Editing a minibinder against a DUF1488 family protein

The target was a DUF1488 family protein from Hyphomicrobiales.

Target sequence: MSENSPYPDCVKYHAENNSTIFAVTNDDGEVVAVHEVFLSSDAREVGRRTTGLPEEGFVRFRGVGPATIVKDEPEEGMRLWADTGREVWVDVTGIPDSASAAN

Starting binder sequence: MNAVEYLIITFDKLYKIVKKKGSSEVISNMKLLDQQIEFLAMKLKKGEKITKKELNRTVNTAKKIADKFGVSEKDKKEIYKLLEKAIAAN

Folding the sequences together gives this model.
């Protein structure tokens, strides 16, 4: 029996900015973009930004079997991976940037 | 020093320069650079070789920050010299 991190490797939370980051990686594992979700003090989403070249990769949740491709919904991709244990890749290229509340 | 050590020095110098300007865009670019450096650091920890392609992607991110976010010409030259050292060390 082992204890798991509360976040998969491609997801990090940054307390200084109150944001969640999804790393976008290519087939070689290089980080080609980051997709940020900015949160308010009550944990409501207030904005998103993608930085880098998201078309070159996917947010990748490692699991069993061939990858299921999820479009523009990294949180839904994470939920699907967490619920099933299957490998999930999320294409974030269609997510527009929105106003950021982060300083 | 290895390539990753030069990149960490570069990151720290850029962060000190750009943090004062405060825009969320420059901070997001610094977060991308941080993730790219972390990937390279993990490769070295595993005993793997950093490819020229992987290094150049990270170097180019650092150059973009230096070029686009109000870094003085003097500081830009210092950053570029550190990046040249990172390339040479690899």
């Amino acid at each position: 029996m082992s204890e798991n991190s509360p976040y998969p490797d491609c997801v990090k939370y940054h307390a200084e900015n109150n944001s969640t980051i999804f790393a976008v990686t290519n087939d070689d594992g290089e980080v080609v973009a980051v997709h940020e979700v900015f949160l308010s003090s009550d944990a409501r989403e207030v904005g998103r930004r993608t930085t880098g070249l998201p078309e070159e990769g996917f947010v990748r949740f490692r699991g069993v079997g061939p990858a299921t491709i999820v479009k523009d919904e990294p949180e839904e991709g994470m939920r699907l991976w967490a619920d099933t244990g299957r490998e999930v890749w999320v294409d974030v290229t269609g997510i527009p940037d929105s106003a950021s509340a982060a300083n | 020093m290895n390539a990753v050590e030069y990149l960490i020095i570069t990151f720290d110098k850029l962060y000190k320069i750009v943090k004062k300007k405060g825009s969320s865009e420059v901070i997001s670019n610094m977060k991308l650079l941080d993730q790219q450096i972390e990937f390279l650091a993990m490769k070295l920890k595993k005993g793997e070789k950093i490819t020229k392609k992987e290094l150049n992607r990270t170097v180019n991110t650092a150059k973009k920050i230096a070029d686009k976010f109000g870094v003085s010409e003097k500081d830009k030259k210092e950053i570029y010299k550190l990046l040249e050292k990172a390339i040479a060390a690899n």

All structures and binding effects here were computed, not measured, with each verdict resting on how a predictive model scored the interface.

Round 1 made the edit Q36L in the binder's second helix, and the variant was far inferior by the score. Gln36 had rested against target Val31 and formed a hydrogen bond to its backbone. Leucine has no polar side-chain group for such a bond, and the variant could not be placed reliably on the target. The starting design remained the incumbent, the best design so far and the basis for the next edit.

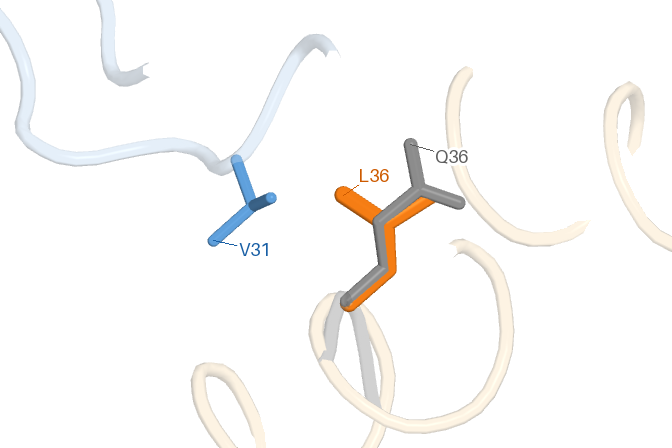
Q36L is overlaid on the incumbent's pose near target Val31, with the old side chain gray, the new one orange and the target blue. Only one of the repeated predictions is pictured each time, with dashes for its possible hydrogen bonds; some don't hold up in repeat predictions, and the text doesn't count them.

Round 2 tried Q36I, which was predicted to diminish binding greatly. Again no dependable bound arrangement emerged. Two differently shaped hydrocarbon side chains had fared alike, suggesting that the glutamine amide and its bond to the target backbone mattered more than added hydrophobic surface.

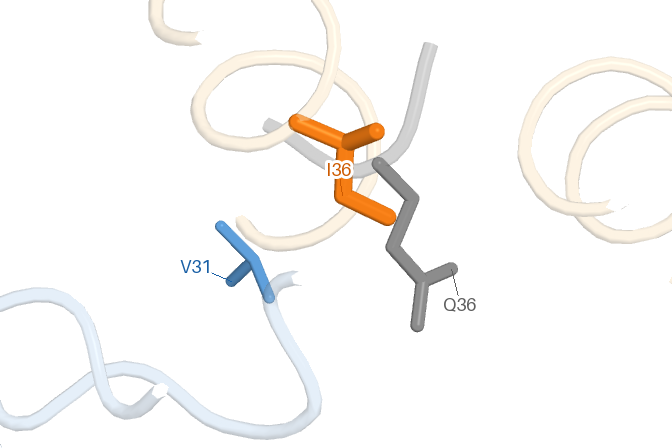
Q36I is shown beside target Val31.

In round 3, E54F+R57E in the third helix proved far inferior by the score. Binder Glu54 had lain against target Glu30, while binder Arg57 had contacted target Glu30 and Val32 and formed salt bridges with target Glu30 and Glu56. The variant's position was too uncertain to assign new contacts, and the pair alone could not show which edit was responsible.

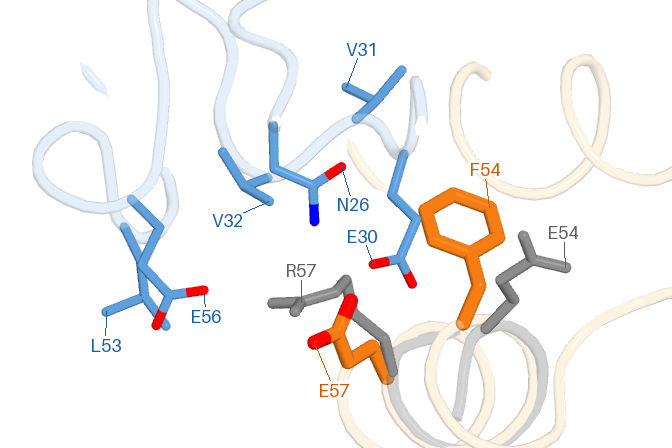
E54F+R57E is overlaid on the incumbent's pose near target Glu30, Val32 and Glu56.

Round 4 made R57E alone, and predicted binding was again sharply diminished. The charge reversal was enough to leave the binder without a credible placement. It probably replaced attraction to target Glu30 and Glu56 with repulsion. This could account for the preceding round too, although the separate effect of E54F remained unknown.

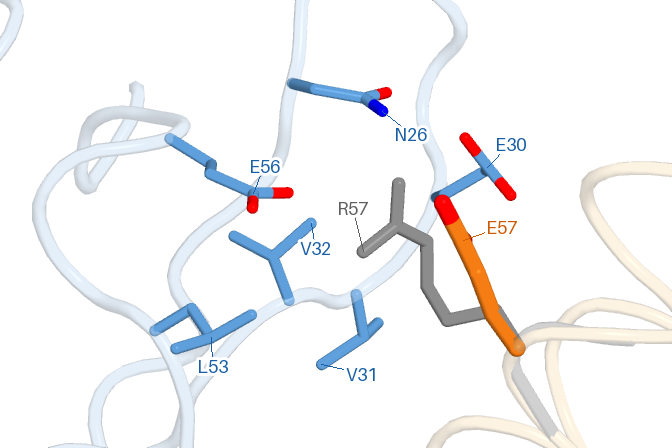
R57E is superimposed on the incumbent's pose beside target Glu30, Val32 and Glu56.

The edit in round 5, S28Q in the second helix, was greatly inferior by the score. The small hydroxyl side chain of binder Ser28 had hydrogen bonded to target Glu36 and Arg49. Glutamine can also form hydrogen bonds, but it reaches farther, and no reliable complex was obtained. Polarity alone was apparently insufficient here.

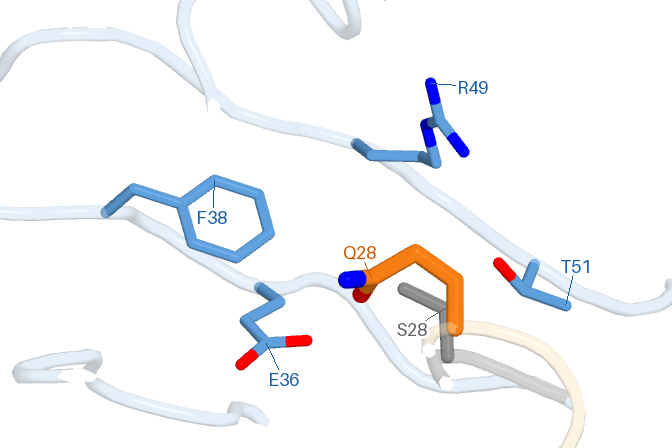
S28Q appears with target Glu36, Phe38, Arg49 and Thr51.

Round 6 introduced S28F and was predicted to diminish binding severely. Phenylalanine could not reproduce the serine's hydrogen bonds, and the binding arrangement was again unresolved. Since a larger polar residue and a larger aromatic one both fared poorly, limited room near target Glu36 and Arg49 was a reasonable inference.

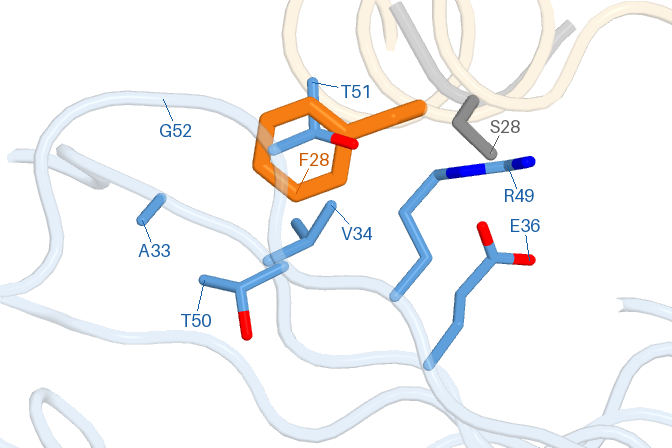
S28F is overlaid on the incumbent's pose among target Val34, Glu36, Arg49 and Thr51.

Round 7 combined K31R+K53Q, in the second and third helices, and the result was inferior by the score. Binder Lys31 had hydrogen bonded to target Asn17 and Ser19, lain against Ile21 and formed a salt bridge with Glu36. Arg31 kept the contact with target Ile21, but otherwise met His14 and paired with Glu16. Binder position 53 only grazed target Glu30 before and after. Elsewhere, binder Ser24 gained contact with target Ala102, and binder Gln36 lost its packing against target Val31. Keeping the positive charge had not kept the polar network, a plausible cause of the decline, though neither edit was tested alone.

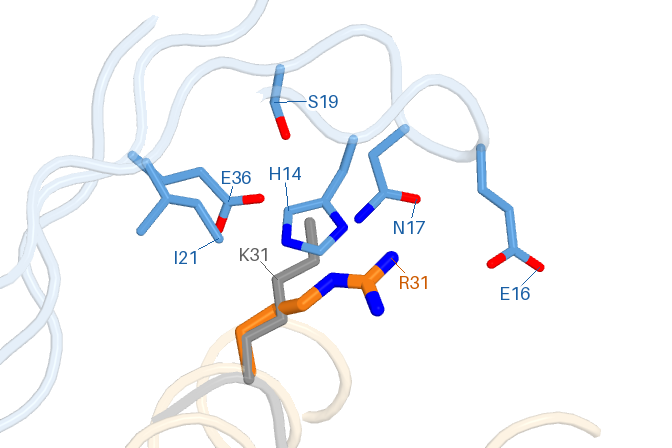
K31R is shown with target His14, Glu16, Asn17, Ser19, Ile21 and Glu36.

In round 8, S24L near the start of the second helix greatly diminished predicted binding. Binder Ser24 had held target Arg49 through both backbone and side-chain hydrogen bonds, whereas the leucine variant had no trustworthy placement. Loss of the hydroxyl, added bulk or both may have been responsible. The starting design was still the incumbent.

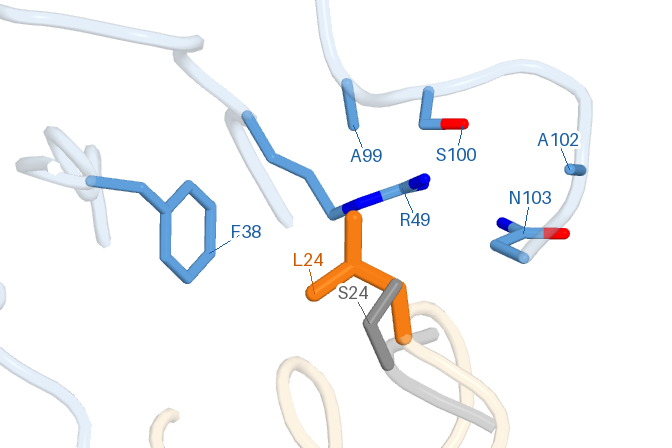
S24L appears near target Phe38, Arg49, Ala102 and Asn103.

Round 9 made E38F+E54Q, in the second and third helices, and this design was far superior by the score. Binder Glu38 had formed a salt bridge with target Lys12, while Phe38 only brushed target Asp9. Binder Gln54 retained the contact with target Glu30 and added a hydrogen bond to the backbone of target Asp28.

Other contacts shifted as well. Binder Asp34 took over the salt bridge to target Lys12, and binder Tyr15 gained a hydrogen bond to target Glu16. Binder Phe39 traded target Glu30 for Val31, while binder Gln35 lost contact with target Lys12 and Val31. Removing two negative charges near an acidic surface may have eased repulsion, but neither edit could be credited separately. Both were carried forward in the new incumbent.

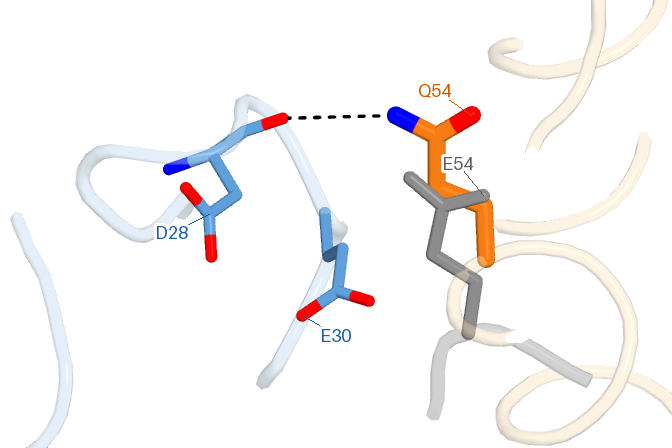
E54Q is shown beside target Asp28 and Glu30.

Round 10 tested Q35L in the second helix, which was far inferior to the new incumbent by the score. Binder Gln35 had touched target Ile21 and Val34, and Leu35 lay against target Lys12, Ala23, Val31 and Val34. Leucine might seem suited to these largely nonpolar neighbours, but binder Leu32 lost its contact with target Thr51. The local packing may therefore have come at the expense of the fit one helical turn away.

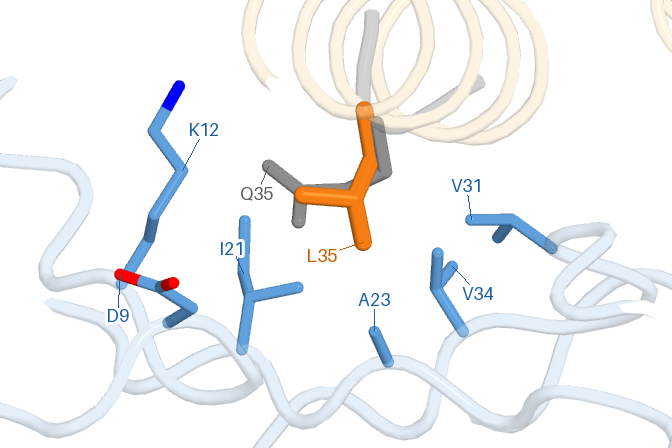
Q35L appears among target Lys12, Ile21, Ala23, Val31 and Val34.

F39L, one turn farther along that helix, was predicted in round 11 to diminish binding strongly. Binder Phe39 had rested on target Val31, and Leu39 touched both Val31 and Asp9. Binder Ser28 gained contact with target Thr51, and binder Lys46 formed a salt bridge with target Asp9, yet binder Leu32 again parted from target Thr51. The aromatic ring perhaps helped seat the helix in a way that the added contacts could not replace.

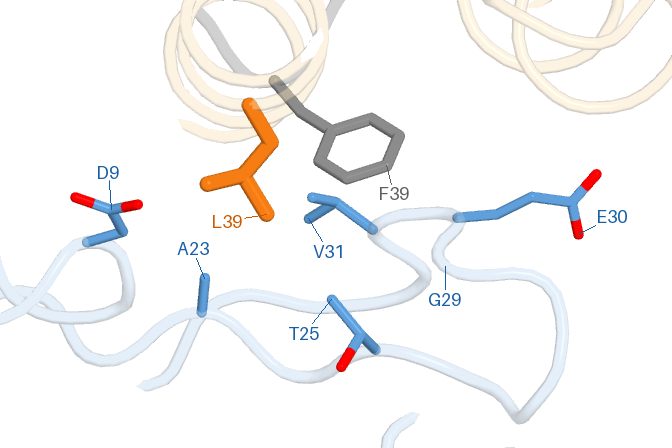
F39L is shown with target Asp9, Ala23, Thr25 and Val31.

Round 12 paired L32R+S72E, giving a design far inferior by the score. Binder Leu32, in the second helix, had nestled against target Ala33, Val34 and Thr51, whereas Ser72 lay in a binder loop with no consistent target contact. The variant could not be positioned with confidence. A charge on that mostly nonpolar patch was the likelier cause, although a contribution from S72E could not be excluded.

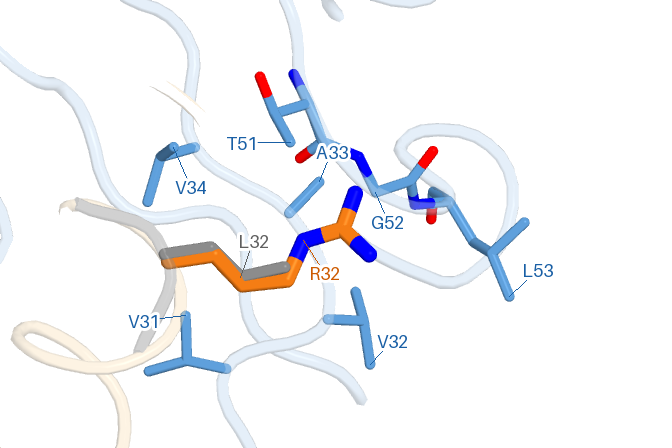
L32R is overlaid on the incumbent's pose near target Ala33, Val34 and Thr51.

In round 13, S24A+K53H was predicted to diminish binding. Binder Ser24 had hydrogen bonded to target Arg49, but Ala24 only skimmed target Arg49, Ala101 and Asn103. In the third helix, the salt bridge from binder Lys53 to target Asp28 gave way to a hydrogen bond from His53 to target Glu30. Alanine lacks a hydroxyl and histidine is mostly uncharged at neutral pH, so either change could have contributed.

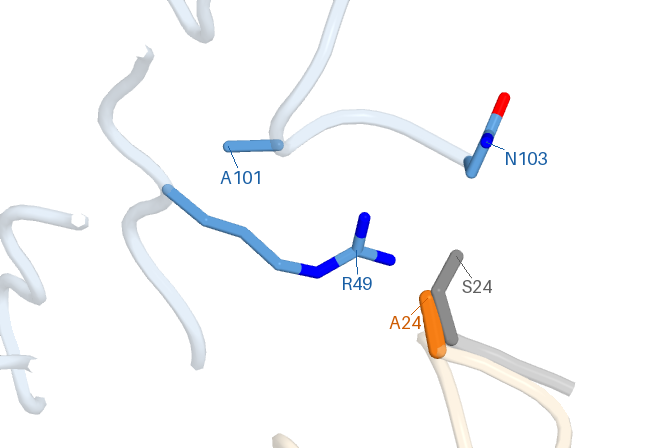
S24A appears beside target Arg49, Ala101 and Asn103.

Round 14 made D34L+F38G in the second helix, and the score marked it as far inferior. The edits removed the aspartate that paired with target Lys12 and the ring that lightly touched target Asp9, leaving no convincing bound arrangement. Glycine also tends to destabilize helices. The lost salt bridge and a less stable helix were both plausible explanations, and the round could not separate them.

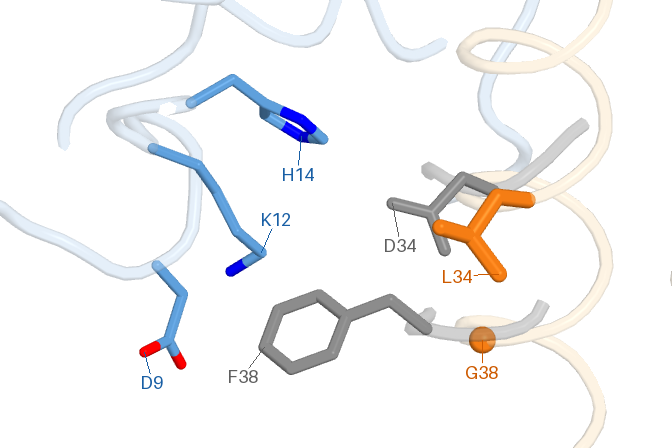
D34L+F38G is shown with target Asp9, Lys12 and His14.

Round 15 introduced V26A, also in the second helix, and was predicted to boost binding. Neither valine nor alanine at this position made a persistent contact with the target, and binder Gln54 actually lost its hydrogen bond to the backbone of target Asp28. The contacts did not explain the gain. Alanine favors helices more than valine does, so an effect within the binder was possible. V26A joined E38F+E54Q in the incumbent.

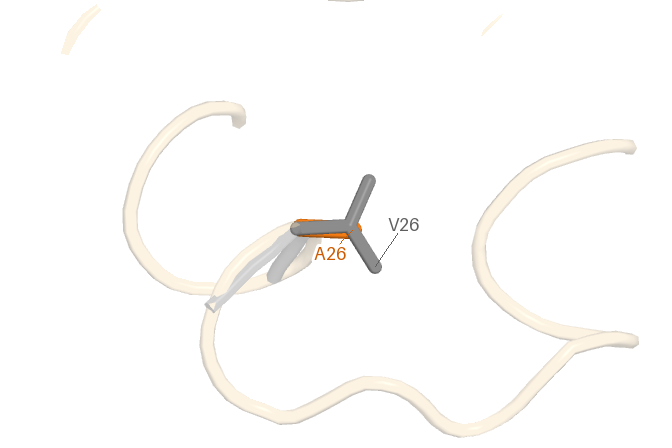
V26A is shown with no target residue near enough to draw.

In round 16, K31I+Q35L left the design about level with the incumbent by the score. Binder Lys31 had contacted target Ile21 and formed a salt bridge with Glu36, while Ile31 lay against target His14 and Ile21. Binder position 35 exchanged target Val34 for Lys12 and Val31. Target Asn17 gained hydrogen bonds with binder Ser28 and the backbone of Ser24, along with packing from binder Ile27, but binder Phe39 lost target Ala23, Thr25 and Val31. The gains and losses seemingly balanced, suggesting that the cost of Leu35 depended on its surroundings. The edits were not kept.

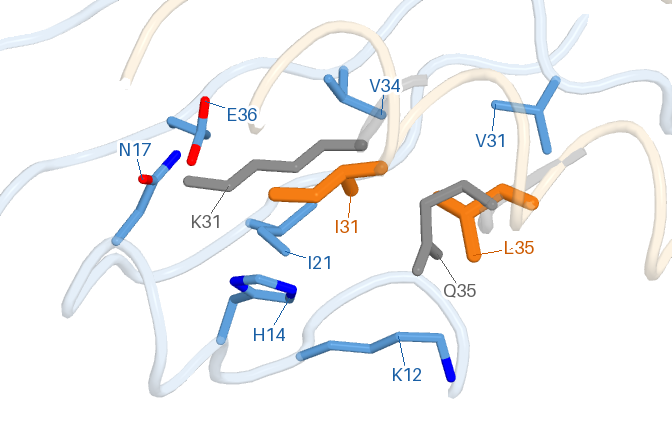
K31I+Q35L appears with target Lys12, His14, Asn17, Ile21, Val31, Val34 and Glu36.

Round 17 tried L32K, which diminished predicted binding greatly. Leucine's contacts with target Ala33, Val34 and Thr51 gave way to a complex too uncertain to interpret. Unlike round 12, this edit stood alone, strengthening the inference that the patch suited a hydrophobic side chain and tolerated a positive charge poorly.

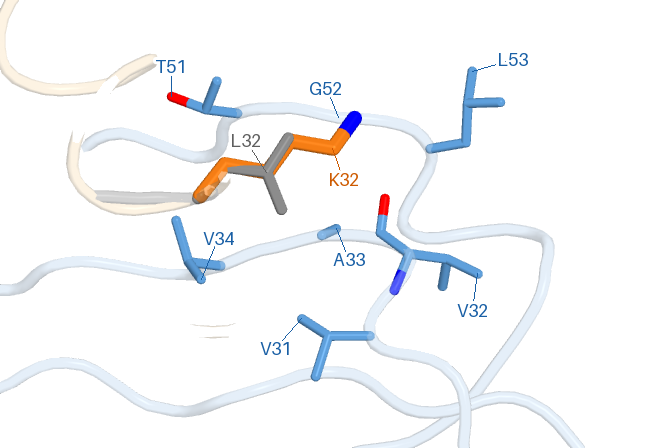
L32K is superimposed on the incumbent's pose beside target Ala33, Val34 and Thr51.

Round 18 combined G22K+Q35L, and the variant was far inferior by the score. Position 22, in a binder loop, had no lasting target contact as either residue. Binder Gln35 had touched target Val34, and Leu35 added target Ala23 and Val31, but binder Leu32 once more lost target Thr51. The resemblance to round 10 pointed toward Q35L, although replacing a loop glycine could have carried its own cost.

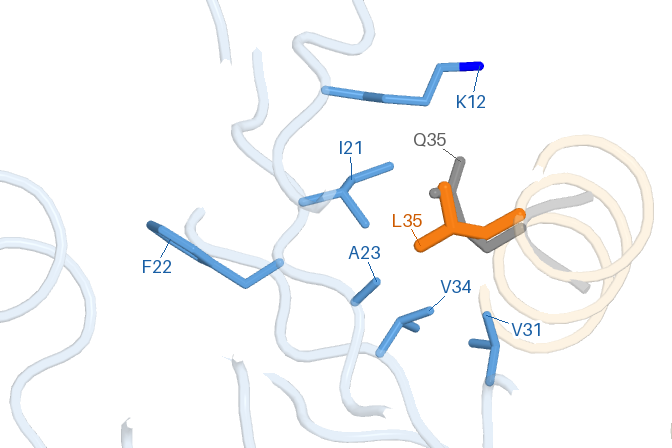
Q35L is shown among target Lys12, Ile21, Ala23, Val31 and Val34.

The best design overall was the incumbent from round 15, carrying V26A+E38F+E54Q. It was far superior to the starting design by the score, and its interface was predicted with confidence.

Final binder sequence: MNAVEYLIITFDKLYKIVKKKGSSEAISNMKLLDQQIFFLAMKLKKGEKITKKQLNRTVNTAKKIADKFGVSEKDKKEIYKLLEKAIAAN

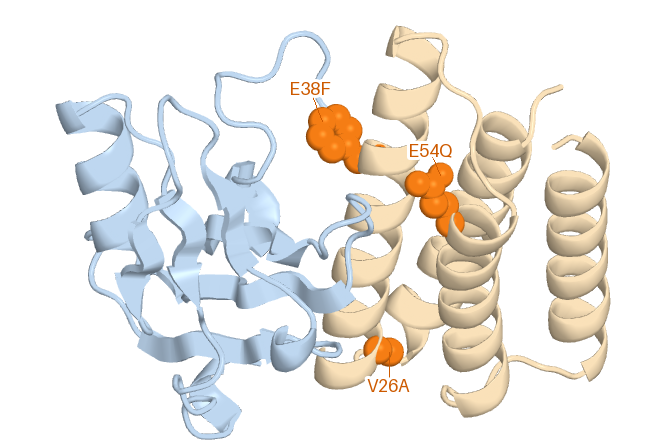
The whole final complex is shown with the target pale blue, the binder pale orange and the side chains changed by V26A+E38F+E54Q as orange spheres.

The predictions favored an interface carried mainly by the binder's second helix. At its centre they preferred hydrophobic Leu32 against target Ala33, Val34 and Thr51, the amide of Gln36 bonded to the backbone of target Val31, and aromatic Phe39 over target Asp9, Ala23, Thr25 and Val31. Near the start of the helix they favored small, polar Ser24 and Ser28 beside target Arg49. Binder Lys31 paired with target Glu36 and binder Gln35 rested on target Val34, although isoleucine and leucine together at these two positions scored about as well.

From the third helix, the predictions favored positive charge facing the target's acidic residues, with Arg57 bridging target Glu30 and Glu56 and, on weaker evidence, Lys53 meeting target Asp28. They also preferred uncharged Phe38 and Gln54 as a pair over the binder's original glutamates, with Asp34 available to target Lys12, and alanine at binder position 26. The binder changes they counted against were larger side chains at 24 or 28, positive charge at 32, aliphatic replacements at 36, negative charge at 57, leucine alone at 35 or 39, and the combined loss of Asp34 and Phe38.